Nanobody variants against a UBA domain-containing protein

Target, a UBA domain-containing protein from Pentapetalae: MNMFGGLGAGSLSVPNQPNVPPEELYATQLSQLREMGFYDPEENIRALRATSGNVHAAVERLLGNPGQ

Starting nanobody, numbered sequentially along the chain: EVQLVESGGGVVQPGGSLRLSCAASGFTFSDVGIYWYRQAAGIERELIASIGMGGTTLYVKSVKGRFTISRDNSENTMYLQMNSLRAEDTGLYYCAKGGVRRGSGSGPRGIYFLYWGQGTLVTVSS

Computed backbone of the complex, before any changes:
């Protein structure tokens, strides 16, 4: 993630999508997570970012016990 | 009290099929997502399939297209239809339900807990 490079123009790369709100970027995936019973949007967005939008992996992450 | 009871495990040849059941009691079944996990010997439990309250289904890549999760809310039962079974599918299969404690007074918001069944053993061998 090179977004920290907001210090200098020459050091920046565009590794992410700063112009799209997470609620729009993941709208479909958030709907699927709510249907599974995950109602905390901040938790849901964090899980989706961590899994690059993979809903199955996000569910596994949100359940908090990946193999205990 | 919450109970989840798996059944339908057994020994099957490669390429065969099994249907697992998860009978649930002690909670409002239609209000929660339900999950299948499996655990092979020496490996941590893996989430393999999920089904939501509205019928959304999710699968791990290794079972997608071979396994089908379903639920019957009138019977408080979840099912896993397993087709084209392979040796690597051998393991203990657990059903699980999530719980959400957001705003309930005892835990931080967004904490999810799993309640587990005892597991049913599936062995795929020739």
């Amino acid at each position: 993630m090179n977004m920290f490079g907001g210090l200098g123009a020459g050091s920046l790369s565009v590794p992410n999508q700063p112009n799209v709100p997470p609620e729009e970027l993941y709208a479909t995936q958030l709907s699927q997570l709510r249907e599974m019973g995950f109602y905390d949007p901040e938790e849901n967005i964090r899980a989706l970012r961590a899994t690059s939008g993979n809903v199955h992996a996000a569910v596994e992450r949100l359940l908090g016990n990946p193999g205990q | 009290e919450v109970q989840l009871v798996e059944s339908g495990g057994g020994v099957v040849q490669p390429g065969g099929s099994l249907r697992l059941s998860c009978a649930a009691s002690g909670f409002t079944f239609s209000d929660v997502g339900i999950y299948w996990y499996r655990q092979a010997a020496g490996i941590e439990r893996e989430l393999i399939a999920s089904i939501g309250m509205g019928g959304t289904t999710l699968y791990v890549k290794s079972v997608k297209g071979r396994f089908t999760i379903s639920r019957d809310n009138s019977e408080n039962t979840m099912y896993l239809q397993m087709n084209s079974l392979r040796a690597e599918d051998t393991g203990l299969y657990y059903c699980a339900k999530g719980g959400v404690r957001r705003g309930s007074g005892s835990g931080p918001r967004g904490i999810y807990f799993l309640y587990w069944g005892q597991g049913t053993l599936v062995t795929v061998s020739s």

All structures and binding outcomes here were predicted from modeled complexes, not measured.

1. G54L replaced a CDR2 glycine that only grazed target E35. On a quick pass, the change seemed to help predicted binding. L54 packed against E35 and hydrogen-bonded to it through the binder backbone, so it probably helped by covering and securing that glutamate. G54L was carried forward.

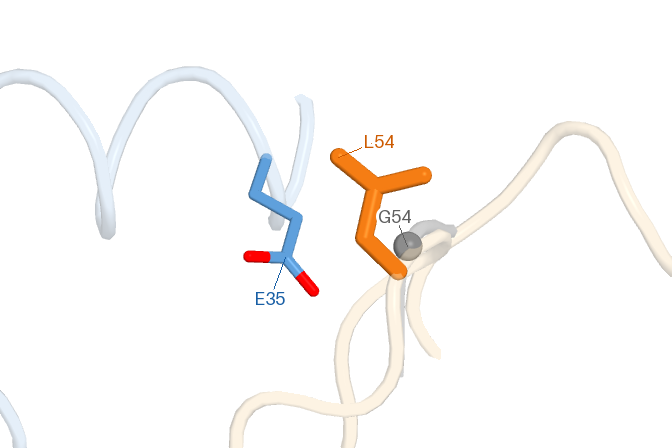
G54L beside target E35, with the old side chain gray, the new one orange and the target in blue. Each close-up shows one of several predicted models, with close polar atoms joined by dashes; the text follows the consensus of the predictions, so the two can differ.

2. G52E/L58I changed two CDR2 residues: G52 lay at the edge of target E35 and M36, and L58 rested on target M36, V55 and H56. Applied to this binder, the pair was predicted to be highly detrimental. No reliable pose emerged. A glutamate may have crowded the site and repelled target E35, but neither change was tested alone.

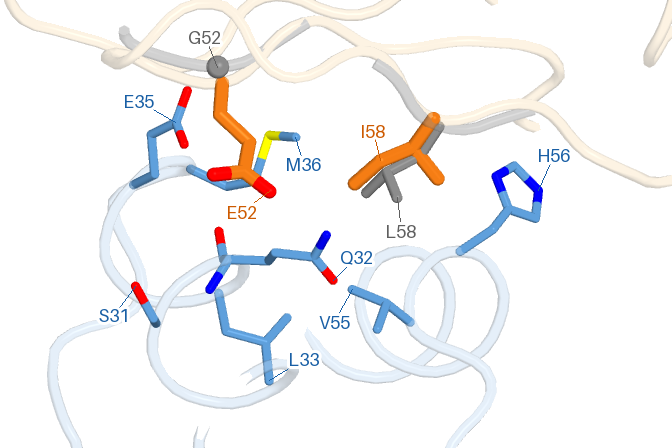
G52E/L58I laid onto the earlier design's pose, near target E35, M36, V55 and H56.

3. T56N replaced a CDR2 threonine that contacted target Q32 and M36 and hydrogen-bonded to target E35 through both backbone and side chain. In this variant, predicted recognition of the target was far poorer than in the best design so far. The complex could not be modeled with confidence. Asparagine, though polar, probably could not reproduce the placement of threonine's hydroxyl and methyl groups.

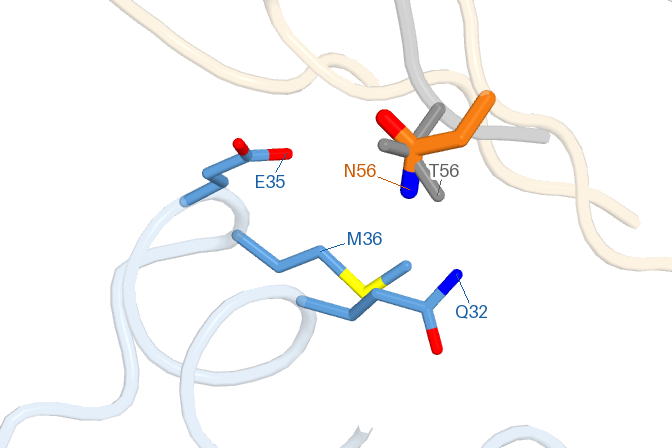
T56N with target Q32, E35 and M36.

4. G52E/Y59L altered two lightly engaged CDR2 residues, G52 by target E35 and M36, and Y59 by target H56. This form was predicted to perform far worse than the best design so far. Its pose was uncertain. The change shared with variant 2 cast suspicion on G52E without isolating it.

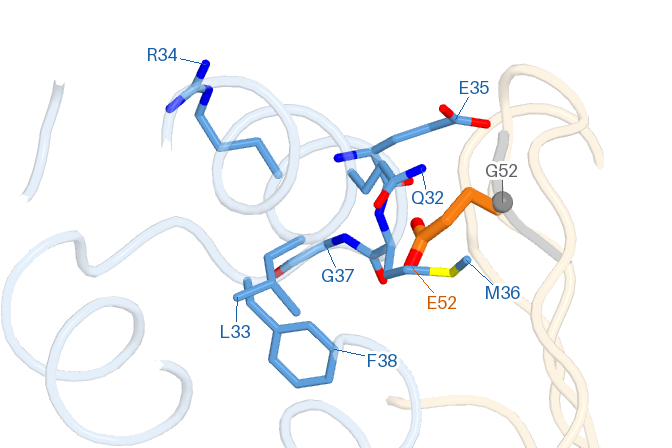
G52E laid onto the earlier design's pose, with target residues Q32 through F38.

5. G110D put an acid at a CDR3 position that had no consistent target contact. Relative to the best design so far, predicted binding stayed about the same, and the change was not kept. D110 lay near the like-charged target D40. Solvent exposure or loop flexibility may have softened the repulsion.

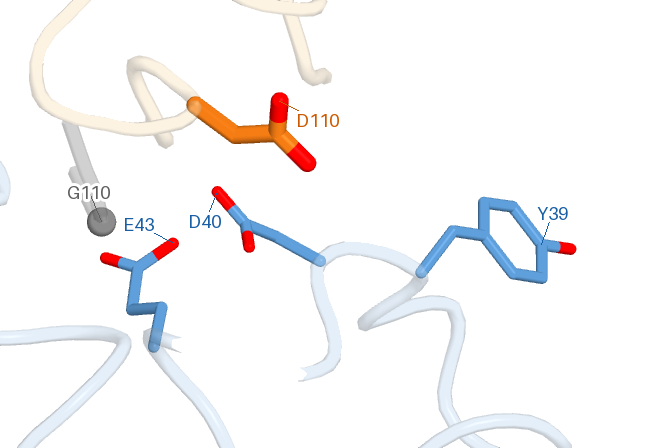
G110D near target Y39, D40 and E43, with the old binder laid onto the new pose.

6. G33F/Y59F changed a CDR1 glycine that brushed target M36 and the tyrosine that brushed target H56. The pair appeared to impair modeled binding. F33 packed against target E35, M36 and G37, and the pose shifted. Binder L47 gained contacts with target E60 and L63, and binder V60 a backbone hydrogen bond to target H56. Meanwhile, binder Y37, S50 and M53 lost their packing on target P66, M36 and E35, respectively. The new ring at 33 may have pushed the binder out of a better fit, although Y59F could have contributed.

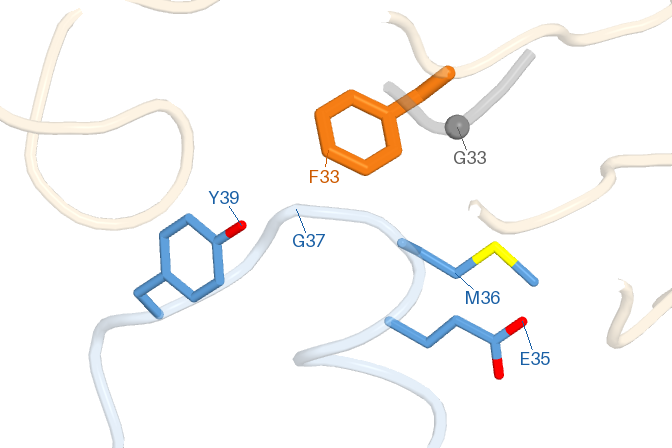
G33F with target E35, M36, G37 and Y39.

7. R109Y removed a CDR3 arginine that lay against target D40 and formed a salt bridge with it. The change seemed roughly binding-neutral in the prediction and was not kept. Y109 made no lasting target contact, suggesting that the salt bridge had added little, as is common for exposed charge pairs.

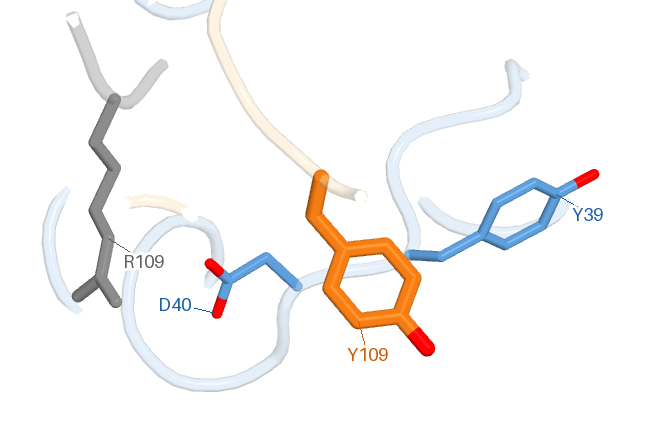
R109Y near target Y39 and D40, with the old binder laid onto the new pose.

8. Y35Q/G52K replaced CDR1 Y35, which contacted target V59 and L63 and hydrogen-bonded to the backbone of target M36, along with the glycine bordering target E35 and M36. Together they were predicted to be highly detrimental to binding. No dependable pose was found. Losing the ring, crowding position 52 or both could explain this; opposite charges at 52 had now accompanied similar losses, hinting at a size limit.

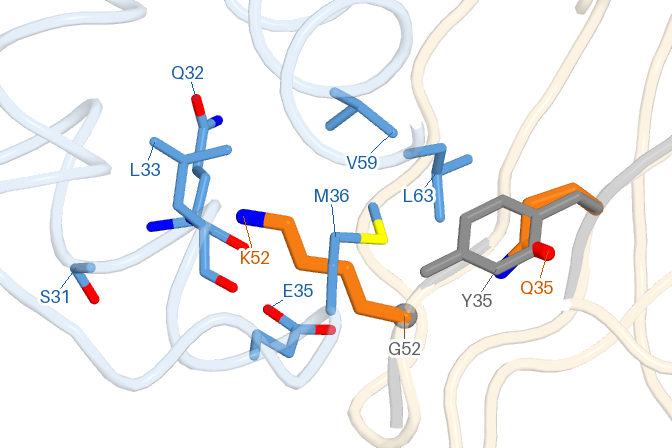
Y35Q/G52K laid onto the earlier design's pose, near target E35, M36, V59 and L63.

9. M53V/Y59H changed CDR2 M53, which packed against target E35 and shared a backbone-to-backbone hydrogen bond with it, and Y59, at the fringe of target H56. Predicted recognition was far poorer than in the best design so far. Both new residues kept the old contacts, which therefore did not explain the loss.

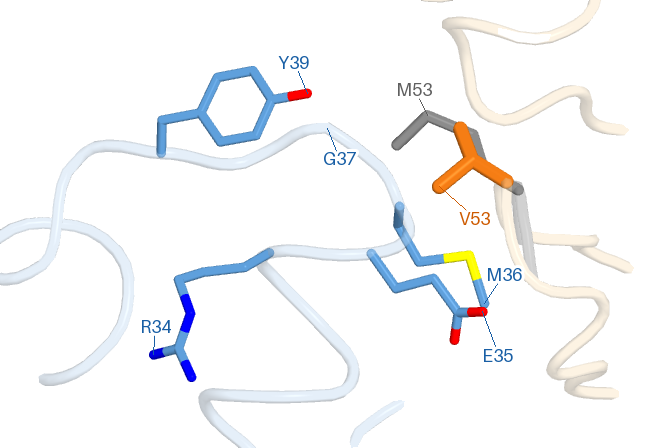
M53V with target R34, E35, M36, G37 and Y39.

10. M53K/Y59L changed the same two binder residues, next to target E35 and H56. This form was predicted to perform about on a par with the best design so far and was not kept. K53 preserved the E35 contacts and L59 still grazed H56, though binder L114 lost its packing on target L63. Position 53 may accept a long, flexible side chain more readily than a branched valine, but the differing changes at 59 confounded that comparison.

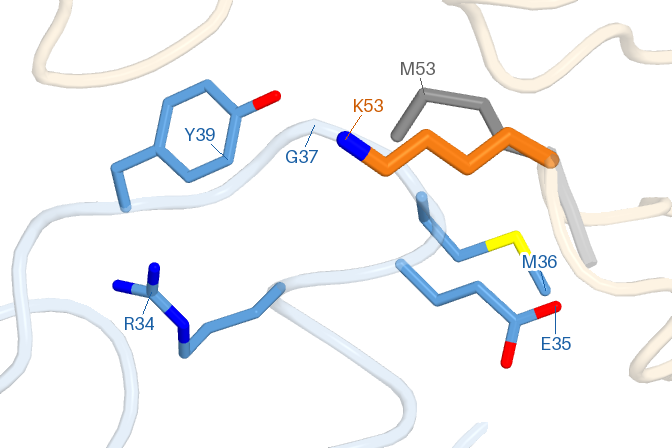
M53K with target R34, E35, M36, G37 and Y39.

11. T56H put a ring in place of the threonine that touched target Q32 and M36 and hydrogen-bonded to target E35. It appeared to impair modeled binding severely. The histidine hydrogen-bonded to E35 and packed against E35 and M36, but lacked the backbone bond and the Q32 contact. Binder Y35 lost its hold on target M36 and V59, and binder S50 its packing on M36, while binder L47 and Y112 gained contacts with target E60 and L63, respectively. The ring was probably too bulky for the original arrangement.

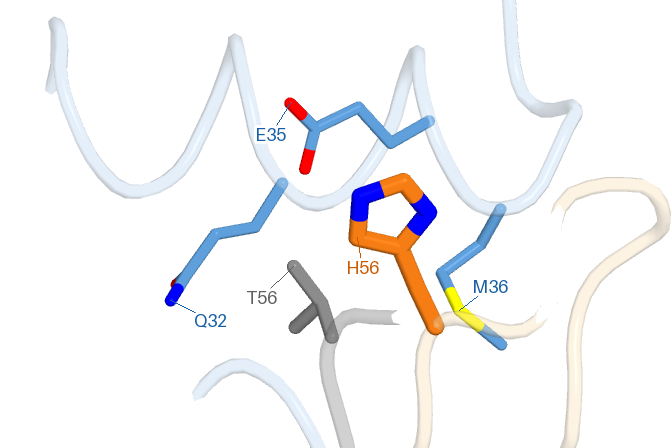
T56H with target Q32, E35 and M36.

12. G33Y enlarged the CDR1 glycine that skimmed target M36. Relative to the best design so far, predicted binding deteriorated sharply. The binder could not be placed reliably. Together with variant 6, this suggested too little room for an aromatic ring at 33.

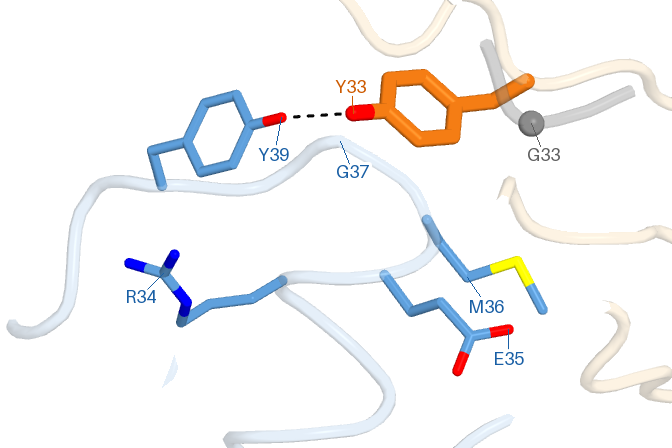
G33Y with target R34, E35, M36, G37 and Y39.

13. Y35L/S50D replaced the tyrosine spanning target M36, V59 and L63, and a CDR2 serine resting on M36. The pair seemed to hurt predicted binding badly and gave no trustworthy pose. Leucine could not supply the tyrosine's hydrogen bond, and aspartate would have brought charge to a nonpolar patch; either might have been responsible.

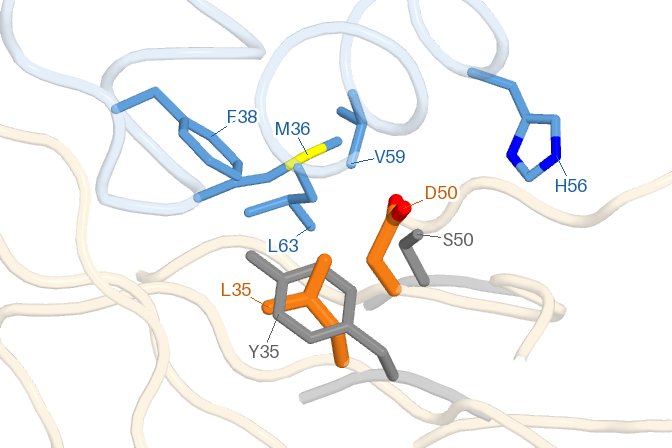
Y35L/S50D with target M36, F38, H56, V59 and L63.

14. G110L placed a nonpolar side chain at the CDR3 glycine that lacked a stable target contact. Applied to this binder, it was predicted to be beneficial. L110 packed against target Y39 and D40, probably extending the buried surface in a way aspartate had not. Packing on target M36 passed from binder S50 and T56 to Y35, and the backbone of binder M53 bonded to the side chain of target E35 instead of its backbone. G110L was carried forward with G54L.

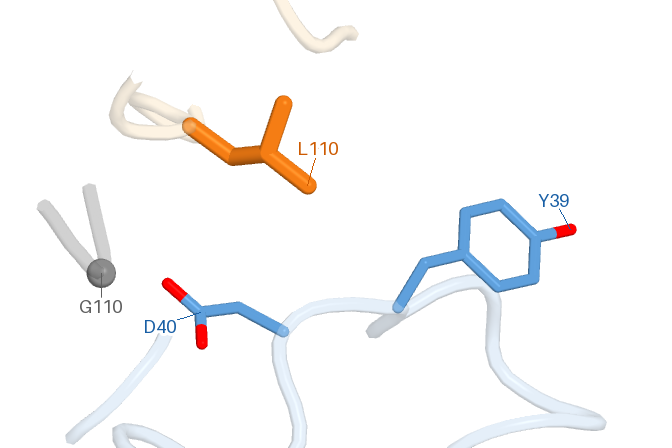
G110L near target Y39 and D40, with the old binder laid onto the new pose.

15. T56S/L114V trimmed T56, which touched target Q32 and hydrogen-bonded to target E35, and CDR3 L114, which leaned on target L63. Predicted recognition was poorer than in the best design so far. S56 kept the backbone bond to E35, but its hydroxyl bonded to Q32 instead, while V114 still reached L63. Packing on target M36 reverted from binder Y35 to S50, and binder M53 regained its bond to the E35 backbone. Either smaller side chain may have loosened the fit.

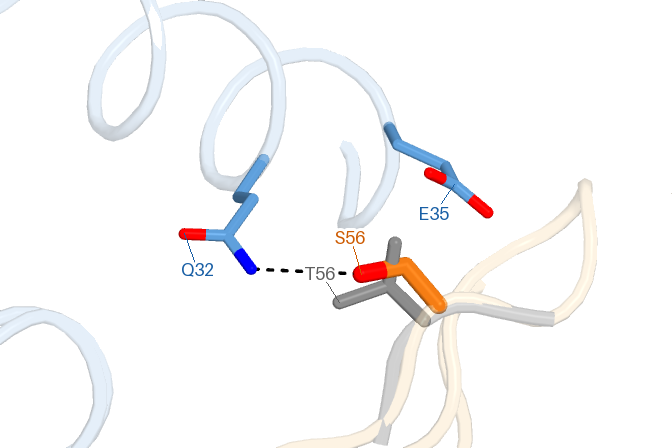
T56S with target Q32 and E35.

16. S50V replaced a serine that by then only lightly touched target M36 and V59. This form was predicted to perform far worse than the best design so far. V50 packed against M36 while binder Y35 lost that contact, and binder M53 switched its hydrogen bond to the backbone of target E35. The branched valine may have displaced a more useful contact.

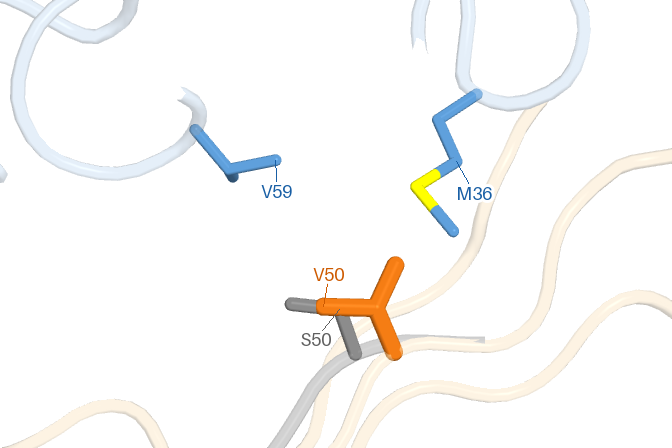
S50V with target M36 and V59.

17. F29I/I34M changed two CDR1 residues, neither in regular contact with the target. Relative to the best design so far, predicted binding improved. I29 remained out of contact, M34 only grazed target M36, and the hydrogen bond from binder M53 returned to the backbone of target E35. These contacts explained little; altered internal packing may have positioned the loops better. Both changes were carried forward, their separate contributions unknown.

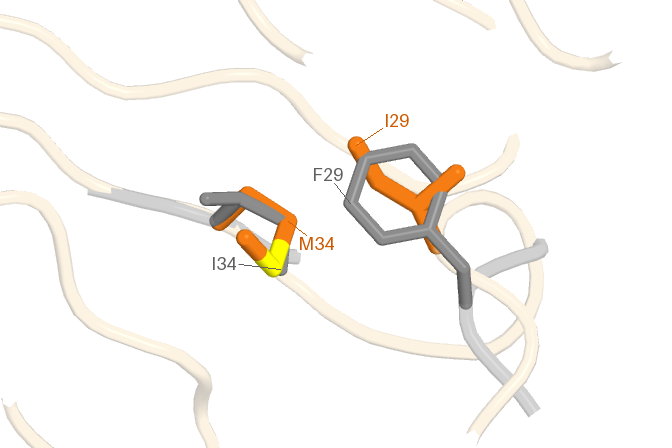
F29I/I34M, with no target residue close enough to be drawn.

18. S50G removed the small side chain bordering target M36 and V59. It appeared to impair modeled binding. G50 still brushed M36, but binder L58 lost its packing on target H56. Glycine may have left a gap or loosened the strand; with S50V, this suggested a narrow size preference.

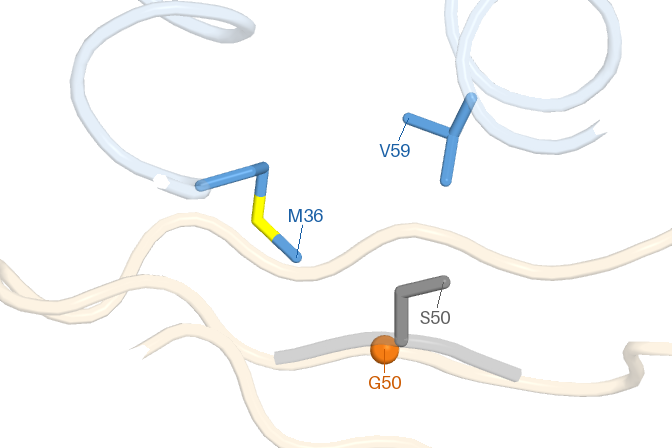
S50G with target M36 and V59.

19. Y112L replaced a CDR3 tyrosine that lay against target F38 and hydrogen-bonded to the backbone of target Y39. The change seemed to hurt predicted binding. L112 contacted target L63 instead, and binder L110 came away from target Y39 and D40. The tyrosine's ring and hydroxyl had probably anchored this part of the loop.

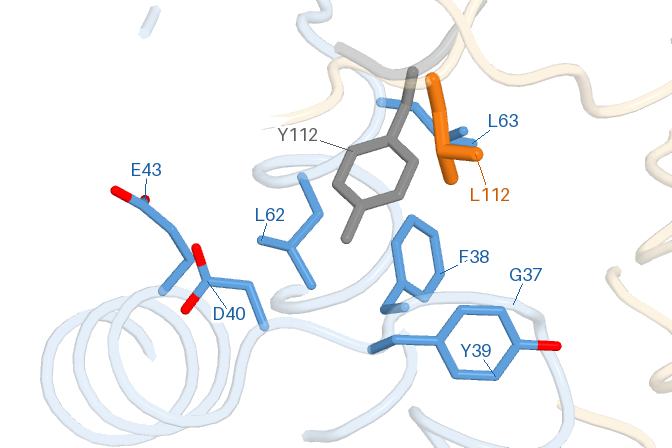
Y112L with nearby target residues, including F38, Y39, D40 and L63.

The best design overall was variant 17, which carried F29I/I34M/G54L/G110L. It was predicted to bind far better than the starting nanobody, and its interface was modeled with confidence.

Final sequence: EVQLVESGGGVVQPGGSLRLSCAASGFTISDVGMYWYRQAAGIERELIASIGMLGTTLYVKSVKGRFTISRDNSENTMYLQMNSLRAEDTGLYYCAKGGVRRGSGSGPRLIYFLYWGQGTLVTVSS

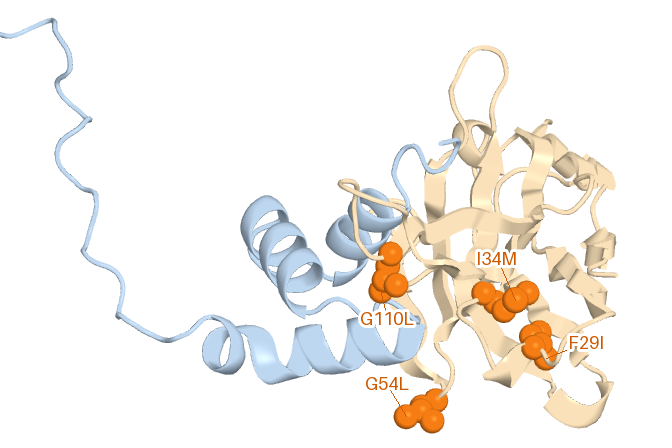
The whole final complex, with the target pale blue, the binder pale orange and side chains that differ from the start as orange spheres.

The predictions favored a binder that held target E35 with CDR2. Binder positions 53 to 56 supplied backbone hydrogen bonds, with leucine at 54 adding packing and threonine at 56 a well-placed hydroxyl. The target surface formed by M36, V55, H56, V59 and L63 was covered by aromatic and aliphatic binder residues: Y35, L58, L114 and framework L47 and V60, none of which was varied alone. In CDR3, the predictions preferred tyrosine at 112 for target F38 and the Y39 backbone, and leucine at 110 for target Y39 and D40, whereas the salt bridge from binder R109 was dispensable. Behind the interface, they favored binder I29 and M34 as a pair.

The predictions also favored keeping the binder small at several sites, with serine at 50, glycine at 33 and probably glycine at 52. They disfavored aromatic rings at 33, valine or glycine at 50, asparagine or histidine at 56, and leucine at 112. Long charged residues at 52, replacements for Y35, and the M53V/Y59H and T56S/L114V combinations were also disfavored, although that evidence came only from paired changes.